# Side-chain replacements in a minibinder for 6-carboxytetrahydropterin synthase

The target was 6-carboxytetrahydropterin synthase from the TACK group.

Target sequence: MIRLKVGIKGITFDAAHYTLDGGKCESLHGHTFELEVIVERKIEETTGMVMDFRELKKAIKEVISEYDHKFIIPSRHLIDIELKGPFKTELKPIPYPHATTEYIALSILNELRRKIEGKIQLRLYEGRDSFAEVSSDEQ

Starting binder: SIREEVKGNIAKTEKGRYYLAALYRTPSGRLIMELAILDTKDEDEVDRAAEELLDALEERVKRLEQ

The predicted pose of the binder on its target:
Amino acid sequence: MIRLKVGIKGITFDAAHYTLDGGKCESLHGHTFELEVIVERKIEETTGMVMDFRELKKAIKEVISEYDHKFIIPSRHLIDIELKGPFKTELKPIPYPHATTEYIALSILNELRRKIEGKIQLRLYEGRDSFAEVSSDEQ
Amino acid sequence: SIREEVKGNIAKTEKGRYYLAALYRTPSGRLIMELAILDTKDEDEVDRAAEELLDALEERVKRLEQ
Repeated sequence: MIRLKVGIKGITFDAAHYTLDGGKCESLHGHTFELEVIVERKIEETTGMVMDFRELKKAIKEVISEYDHKFIIPSRHLIDIELKGPFKTELKPIPYPHATTEYIALSILNELRRKIEGKIQLRLYEGRDSFAEVSSDEQ
Repeated sequence: SIREEVKGNIAKTEKGRYYLAALYRTPSGRLIMELAILDTKDEDEVDRAAEELLDALEERVKRLEQ
């Protein structure tokens, strides 16, 4: 059985994220994040493809739409936030202890695994030079 | 004063969107915040929004400490 890889890059979203661990740490960063996704699985015998690129792109965009234009925070911090100010603002809580680029990437990966079969490798860029990379095991 | 203990942050993304936060840490260690997102090129609008956010947070903190 032949297993091959397909990938999409260059999909972006804008968000801010927090690290709130006390001390003198910087707490707010805003970035245009860029995503690369690679899927590995058996070729579909009827089409000769790993998967349709349009389906892959659609799945990625559905997931990242929940991160775009959001303040990304760990779910455990929701009790500390009350949004009654003069502006409407949307949060994206993630079920991890920190809203670092690494955990944001992991959160996205785990949501993609619910939509896409196969081994998934994901790289999330924070600006030009920095990225976090996460991978799923085979299902 | 409460206003001196309220911290404001402004973050601008590579595409130019502004994310604003005002933060206050209570004596017990609880963090109280107000947040805003602005998609504008007008820096005066950003400055005014930041002041409104700080004012809103300060007023909320005063009520909690009564």

All structures and binding outcomes here were computed, reflecting a model's assessment of each interface rather than measurement.

## The strands facing target Asp14 and Leu28

The binder mutant Tyr19→Lys + Glu52→Arg was far less likely to bind than the starting design, by the model, and was dropped. Tyr19, on the second strand, had hydrogen-bonded to the backbone of target Asp14 and rested against Ala15, Ala16 and Phe71. Helical Glu52 had touched target Phe87. The mutant could not be placed reliably, perhaps because lysine put a charge into a largely nonpolar site.

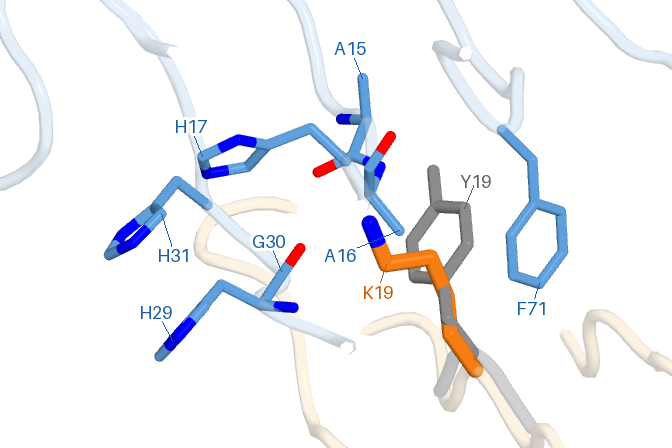
Tyr19→Lys laid onto the parent's pose near target Ala15, Ala16 and Phe71, with the old side chain gray, the new one orange and target residues blue. Throughout, dashed lines are the polar contacts of just the one model drawn; the discussion ignores those that don't recur across predictions.

Asn9→Gln + Leu23→Phe was predicted to boost binding greatly and became the parent. On the first strand, the longer Gln9 kept its contact with target Leu28 and added hydrogen bonds to the backbone of Glu26 and Leu28. On the second, Leu23 had only grazed target Tyr18, whereas the phenylalanine ring lay against Tyr18 and Glu26. Both side chains seemed to supply missing reach, though their contributions could not be separated.

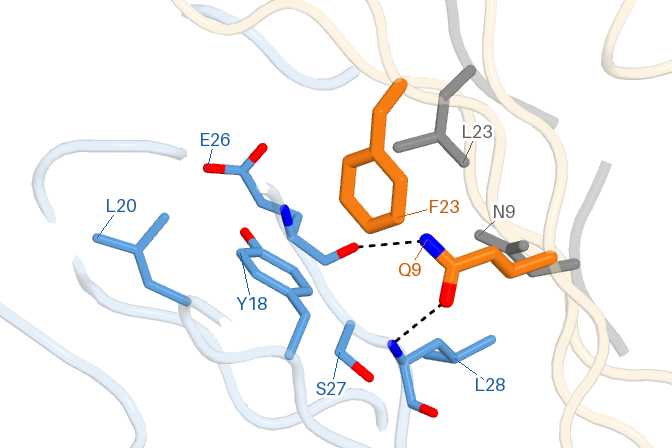
Asn9→Gln and Leu23→Phe with target Tyr18, Glu26 and Leu28.

Arg17→Ile + Ile32→Leu gave a better predicted binder and became the next parent. Second-strand Arg17 had formed a salt bridge with target Asp14 and a hydrogen bond with His69; isoleucine simply nestled against both. On the third strand, Leu32 turned a marginal contact with target Asp80 into a close one. Snugger packing may have outweighed the lost polar bonds.

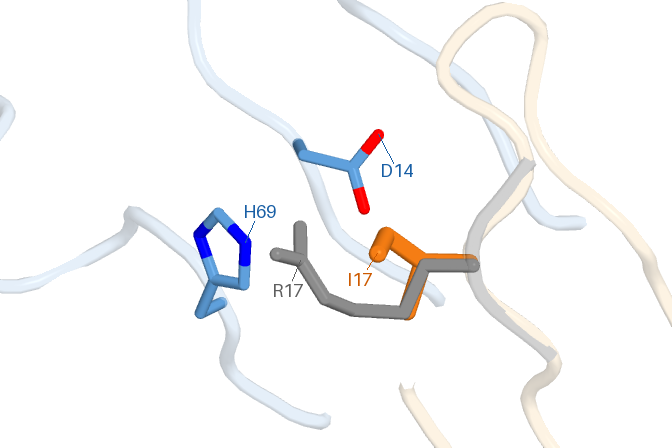
Arg17→Ile beside target Asp14 and His69.

## The loop near target Thr32 and the adjoining strands

With Ala11→Asn + Glu14→Pro, predicted affinity was much lower, and the parent was kept. First-strand Asn11 still touched target Leu28 and added a hydrogen bond to the Gly30 backbone. In the loop, however, Pro14 merely leaned on target Thr32, whose backbone had been hydrogen-bonded to Glu14. That loss, or proline's restriction of the loop, may have been costly.

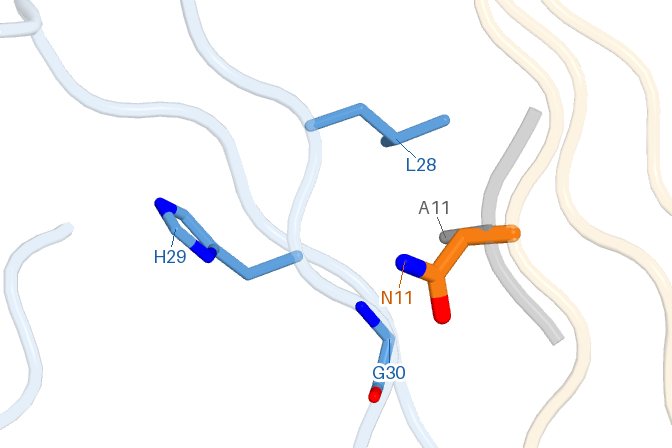
Ala11→Asn near target Leu28, His29 and Gly30.

Lys15→Arg + Tyr19→Phe was predicted to bind more weakly and was not retained. In the loop, Lys15 had rested on target Thr32; arginine added hydrogen bonds to Thr12 and Thr32 and a salt bridge with Asp14. Phe19 kept the ring's nonpolar contacts and extended them, but lacked the hydroxyl that in the parent bonded to both the backbone and side chain of target Asp14. The new contacts apparently did not compensate.

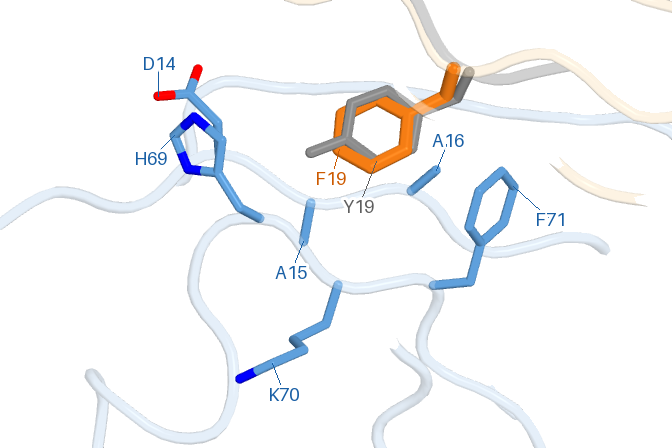
Tyr19→Phe among target Asp14, Ala15, Ala16, His69, Lys70 and Phe71.

## Around target Phe71, Phe87 and Thr89

The mutant Leu20→Val + Glu52→Asn was a much poorer predicted binder and was set aside. Second-strand position 20 only brushed target Leu28 and Phe71 with either side chain, and position 52 stayed at the fringe of Phe87. Binder Tyr19 lost its bond to the target Asp14 side chain, but contacts at the replaced positions did not explain the result.

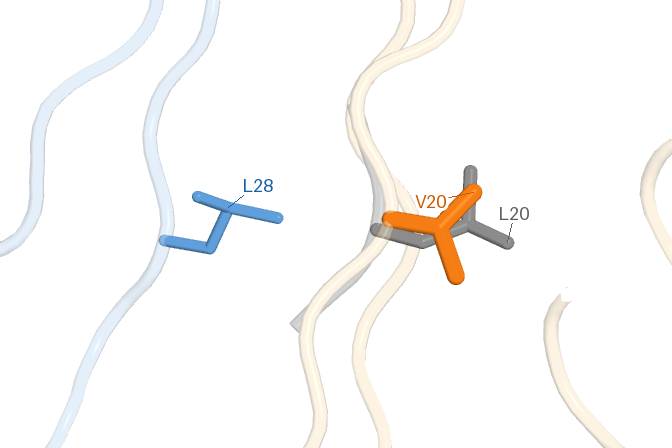
Leu20→Val near target Leu28.

Leu32→Phe + Leu53→Trp was predicted to diminish binding sharply, so the parent stood. In the helix, Leu53 had scarcely reached target Phe87, whereas tryptophan covered Pro86 and Phe87. But Phe32 left target Asp80 and only skimmed Glu82, and binder Arg30 lost its salt bridge with Asp80. The bulkier rings may have displaced this edge of the interface.

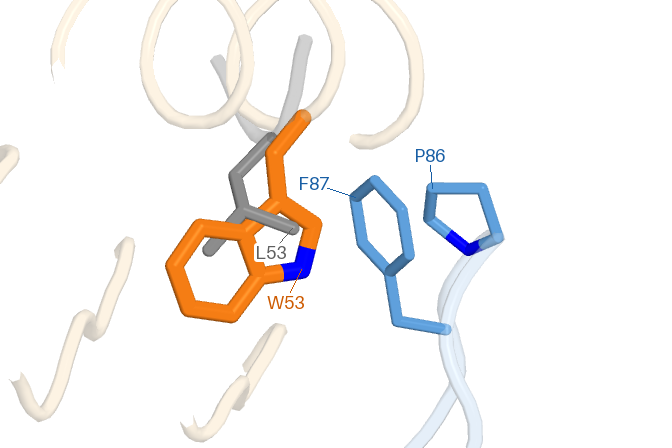
Leu53→Trp by target Pro86 and Phe87, with the parent laid onto the mutant's pose.

By the model, Ile10→Val + Ile37→Asp was far less likely to bind, and it was discarded. First-strand position 10 remained marginal to target Leu28. Third-strand Ile37 had lain against target Lys70 and Thr89, with its backbone hydrogen-bonded to Thr89; aspartate hardly reached Lys88 and Thr89. Binder Met33 also lost its backbone bond with target Asp80, suggesting a loosened strand.

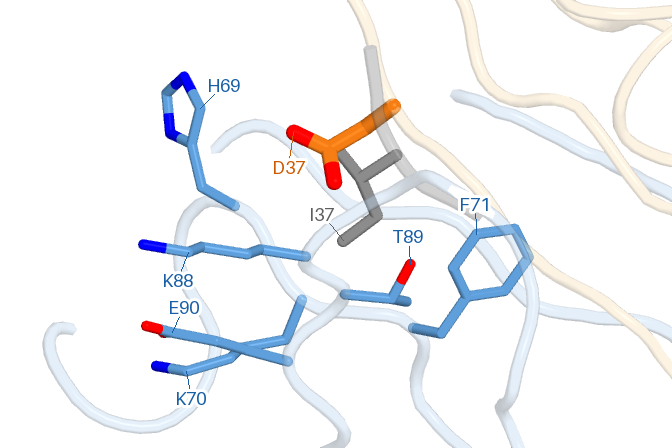
Ile37→Asp near target Lys70, Phe71, Lys88 and Thr89.

## The target Asp14 site and the Asp80–Glu82 edge

Tyr19→Phe + Glu34→Ala had lower predicted affinity and was not carried forward. Third-strand Glu34 had touched target Glu82 despite their like charges, and alanine removed both the contact and the likely repulsion. Phe19 again sat well against target Ala15, Ala16 and Phe71 without bonding to Asp14. This repeated pattern pointed toward the hydroxyl, although the replacement was never tested alone.

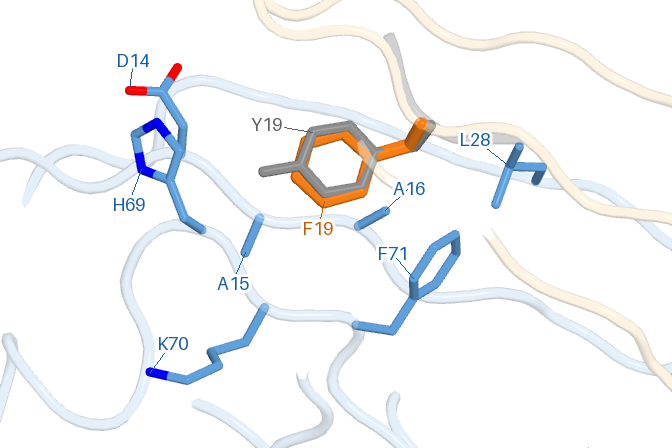
Tyr19→Phe with target Asp14, Ala15, Ala16, His69 and Phe71.

Lys15→His + Arg30→Asp was predicted to diminish binding and was dropped. His15 added hydrogen bonds to target Asp14 and Thr32. On the third strand, Arg30 had formed a salt bridge with target Asp80, whereas Asp30 made no lasting contact. Swapping an attractive charge for a like one was a plausible cost.

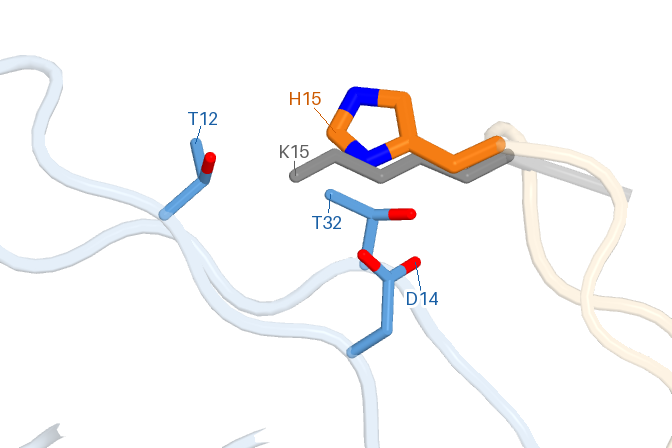
Lys15→His beside target Thr12, Asp14 and Thr32.

For Ala11→Arg + Leu35→Glu, binding was far less likely by the model, and the parent remained. Ala11 had sat against target Leu28, and third-strand Leu35 against Phe71 and Ile81. The model found no dependable arrangement for the mutant. Both replacements brought charge to hydrophobic surfaces, and either could have been disruptive.

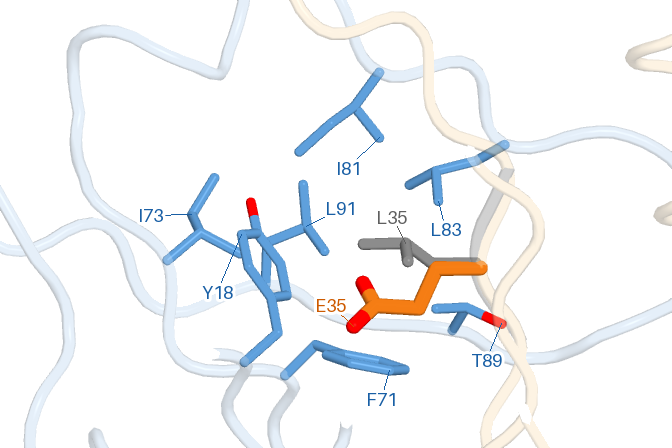
Leu35→Glu laid onto the parent's pose near target Phe71, Ile81 and Leu83.

Leu32→Glu + Ile37→Leu was predicted to bind much more weakly and was discarded. Glu32 all but lost contact with target Asp80, as might be expected of neighboring acids. Leu37 touched target His69 instead of Lys70 and Thr89 and lost the backbone bond to Thr89. Binder Met33 also lost its backbone bond with target Glu82. Hydrophobicity at position 37 was not enough to preserve the contacts, so isoleucine's shape may have mattered.

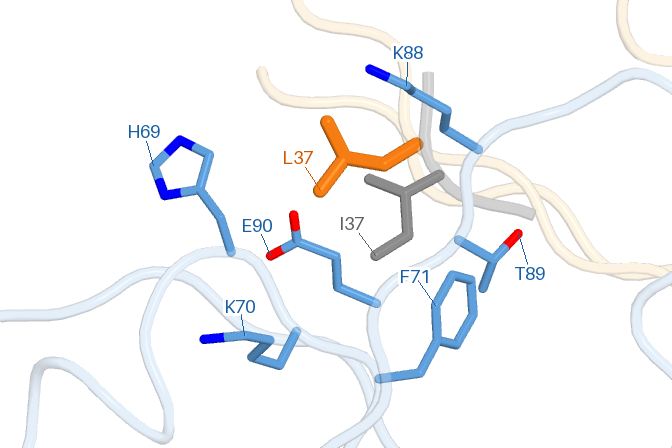
Ile37→Leu near target His69, Lys70 and Thr89.

Leu20→Ile + Glu34→Ile produced a far poorer predicted binder, which was not kept. Ile34 removed the like-charge pairing and touched target Glu82 and Lys84, while position 20 stayed peripheral. Elsewhere, binder Phe23, Arg30 and Met33 lost close contact with target Tyr18, Asp80 and His77, respectively. As with valine, branching near the backbone at position 20 may have altered the binder's own packing.

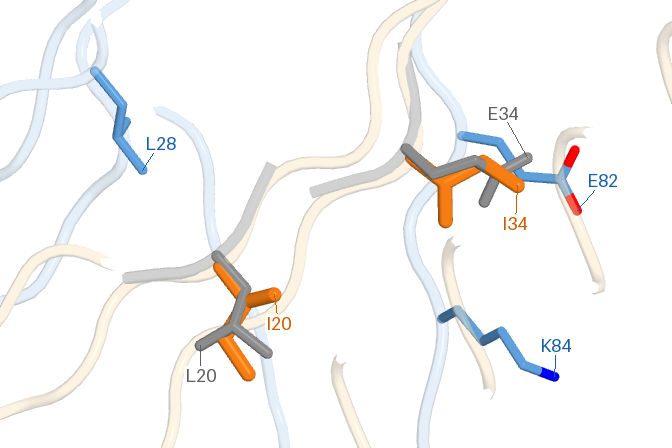
Glu34→Ile and Leu20→Ile with target Leu28, Glu82 and Lys84.

## The strands over target Leu28 and Phe71

Predicted affinity was far lower for Gln9→His + Tyr19→Ile, and the parent was retained. His9 still touched target Leu28 but no longer bonded to the backbone there or at Glu26. Ile19 lay against target Ala16, Leu28 and Gly30, giving up the Asp14 bonds and the Ala15 and Phe71 contacts. The mutant thus seemed to weaken two anchors at once.

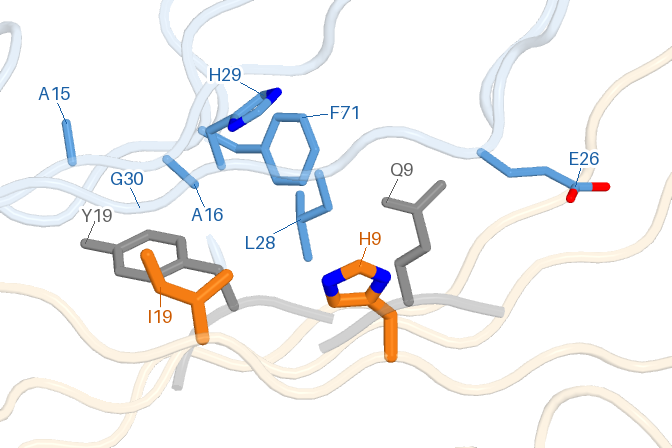
Tyr19→Ile and Gln9→His with target Ala16, Glu26, Leu28, Gly30 and Phe71.

Glu34→Tyr + Leu35→Ile was less likely to bind, by the model, and was left behind. Tyr34 traded its predecessor's contact with target Glu82 for the stretch from Leu83 to Pro86, hydrogen-bonding to the Lys84 backbone. Ile35 kept target Phe71 but exchanged Ile81 for Thr89. Binder Arg30 moved its salt bridge from target Asp80 to Glu82, and Tyr19 lost its bond to the Asp14 side chain. These shifts may have offset the new contacts.

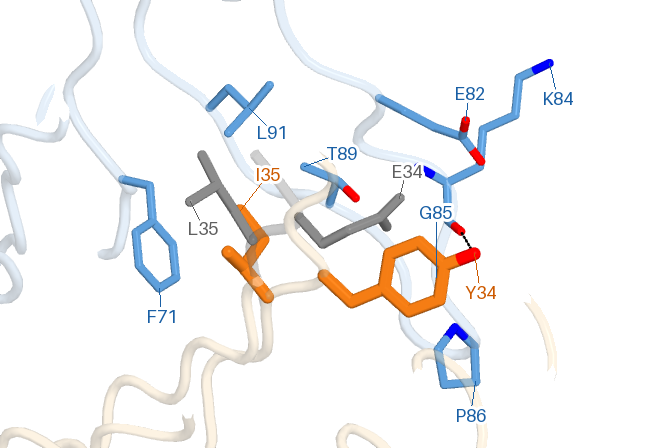
Leu35→Ile and Glu34→Tyr with target Phe71, Glu82, Lys84, Pro86 and Thr89.

## Loop position 14 and target Thr32

Glu14→Val + Arg63→Lys was predicted to diminish binding greatly and was dropped. Val14 touched target Thr32 but could not reproduce glutamate's hydrogen bond to its backbone. In the helix, Arg63 had been close to the like-charged target Lys84, while Lys63 made no persistent contact. Relieving that pairing seemed harmless, leaving the loop as the likelier cause.

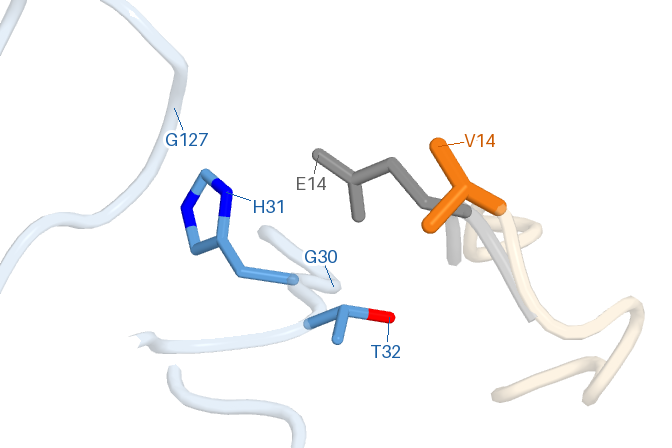
Glu14→Val near target Gly30, His31 and Thr32.

Lys12→Thr + Glu14→His was a much poorer predicted binder and was not adopted. First-strand position 12 only grazed target Gly30 before and after. His14, like proline and valine, lay against target Thr32 without the hydrogen bond. This shared loss suggested a need for glutamate's reach and hydrogen-bond acceptor, though each mutant carried a second replacement.

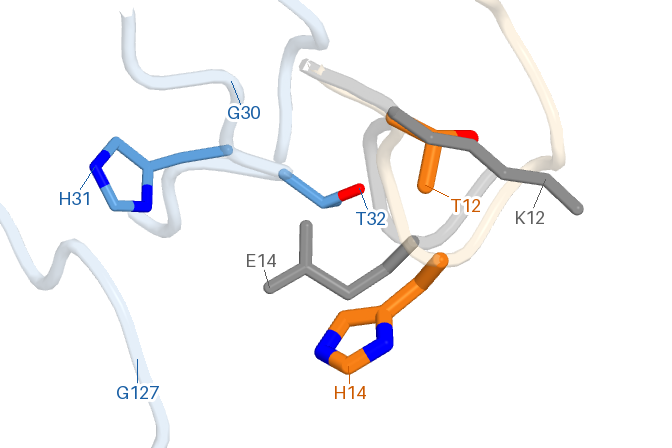
Glu14→His and Lys12→Thr with target Gly30, His31 and Thr32.

## What the target wants from a binder

The best design carried Asn9→Gln + Leu23→Phe + Arg17→Ile + Ile32→Leu. It was predicted to bind far more tightly than the starting design, with a confidently modelled interface.

Final binder: SIREEVKGQIAKTEKGIYYLAAFYRTPSGRLLMELAILDTKDEDEVDRAAEELLDALEERVKRLEQ

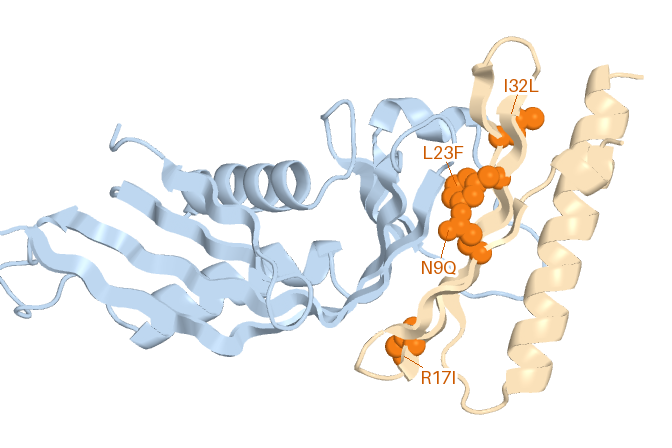
The final complex, with the target pale blue, the binder pale orange and side chains that differ from the start as orange spheres.

Because replacements came in pairs, preferences at single positions remained inferences. The predictions favored polar side chains able to reach the target's backbone: binder Gln9 at target Glu26 and Leu28, Glu14 at Thr32, and Tyr19 at Asp14, with its ring against Ala15, Ala16 and Phe71. They also favored small Ala11 against target Leu28, aromatic Phe23 against Tyr18, and compact, nonpolar Ile17 against Asp14 and His69.

Along the third strand, the predictions favored positive Arg30 and aliphatic Leu32 at target Asp80, Leu35 on Phe71 and Ile81, and Ile37 at Lys70 and Thr89. This combination preserved the backbone bonds from binder Met33 to target Asp80 and Glu82, and from Ile37 to Thr89.

The predictions disfavored charges at binder positions 11, 19, 35 and 37, acids facing target Asp80, loss of the hydrogen bonds at positions 9, 14 and 19, and valine or isoleucine in place of Leu20. Extra contacts at positions 15, 34 or 53, or removal of a like-charge pairing, brought no predicted gain in mutants that also gave up established contacts.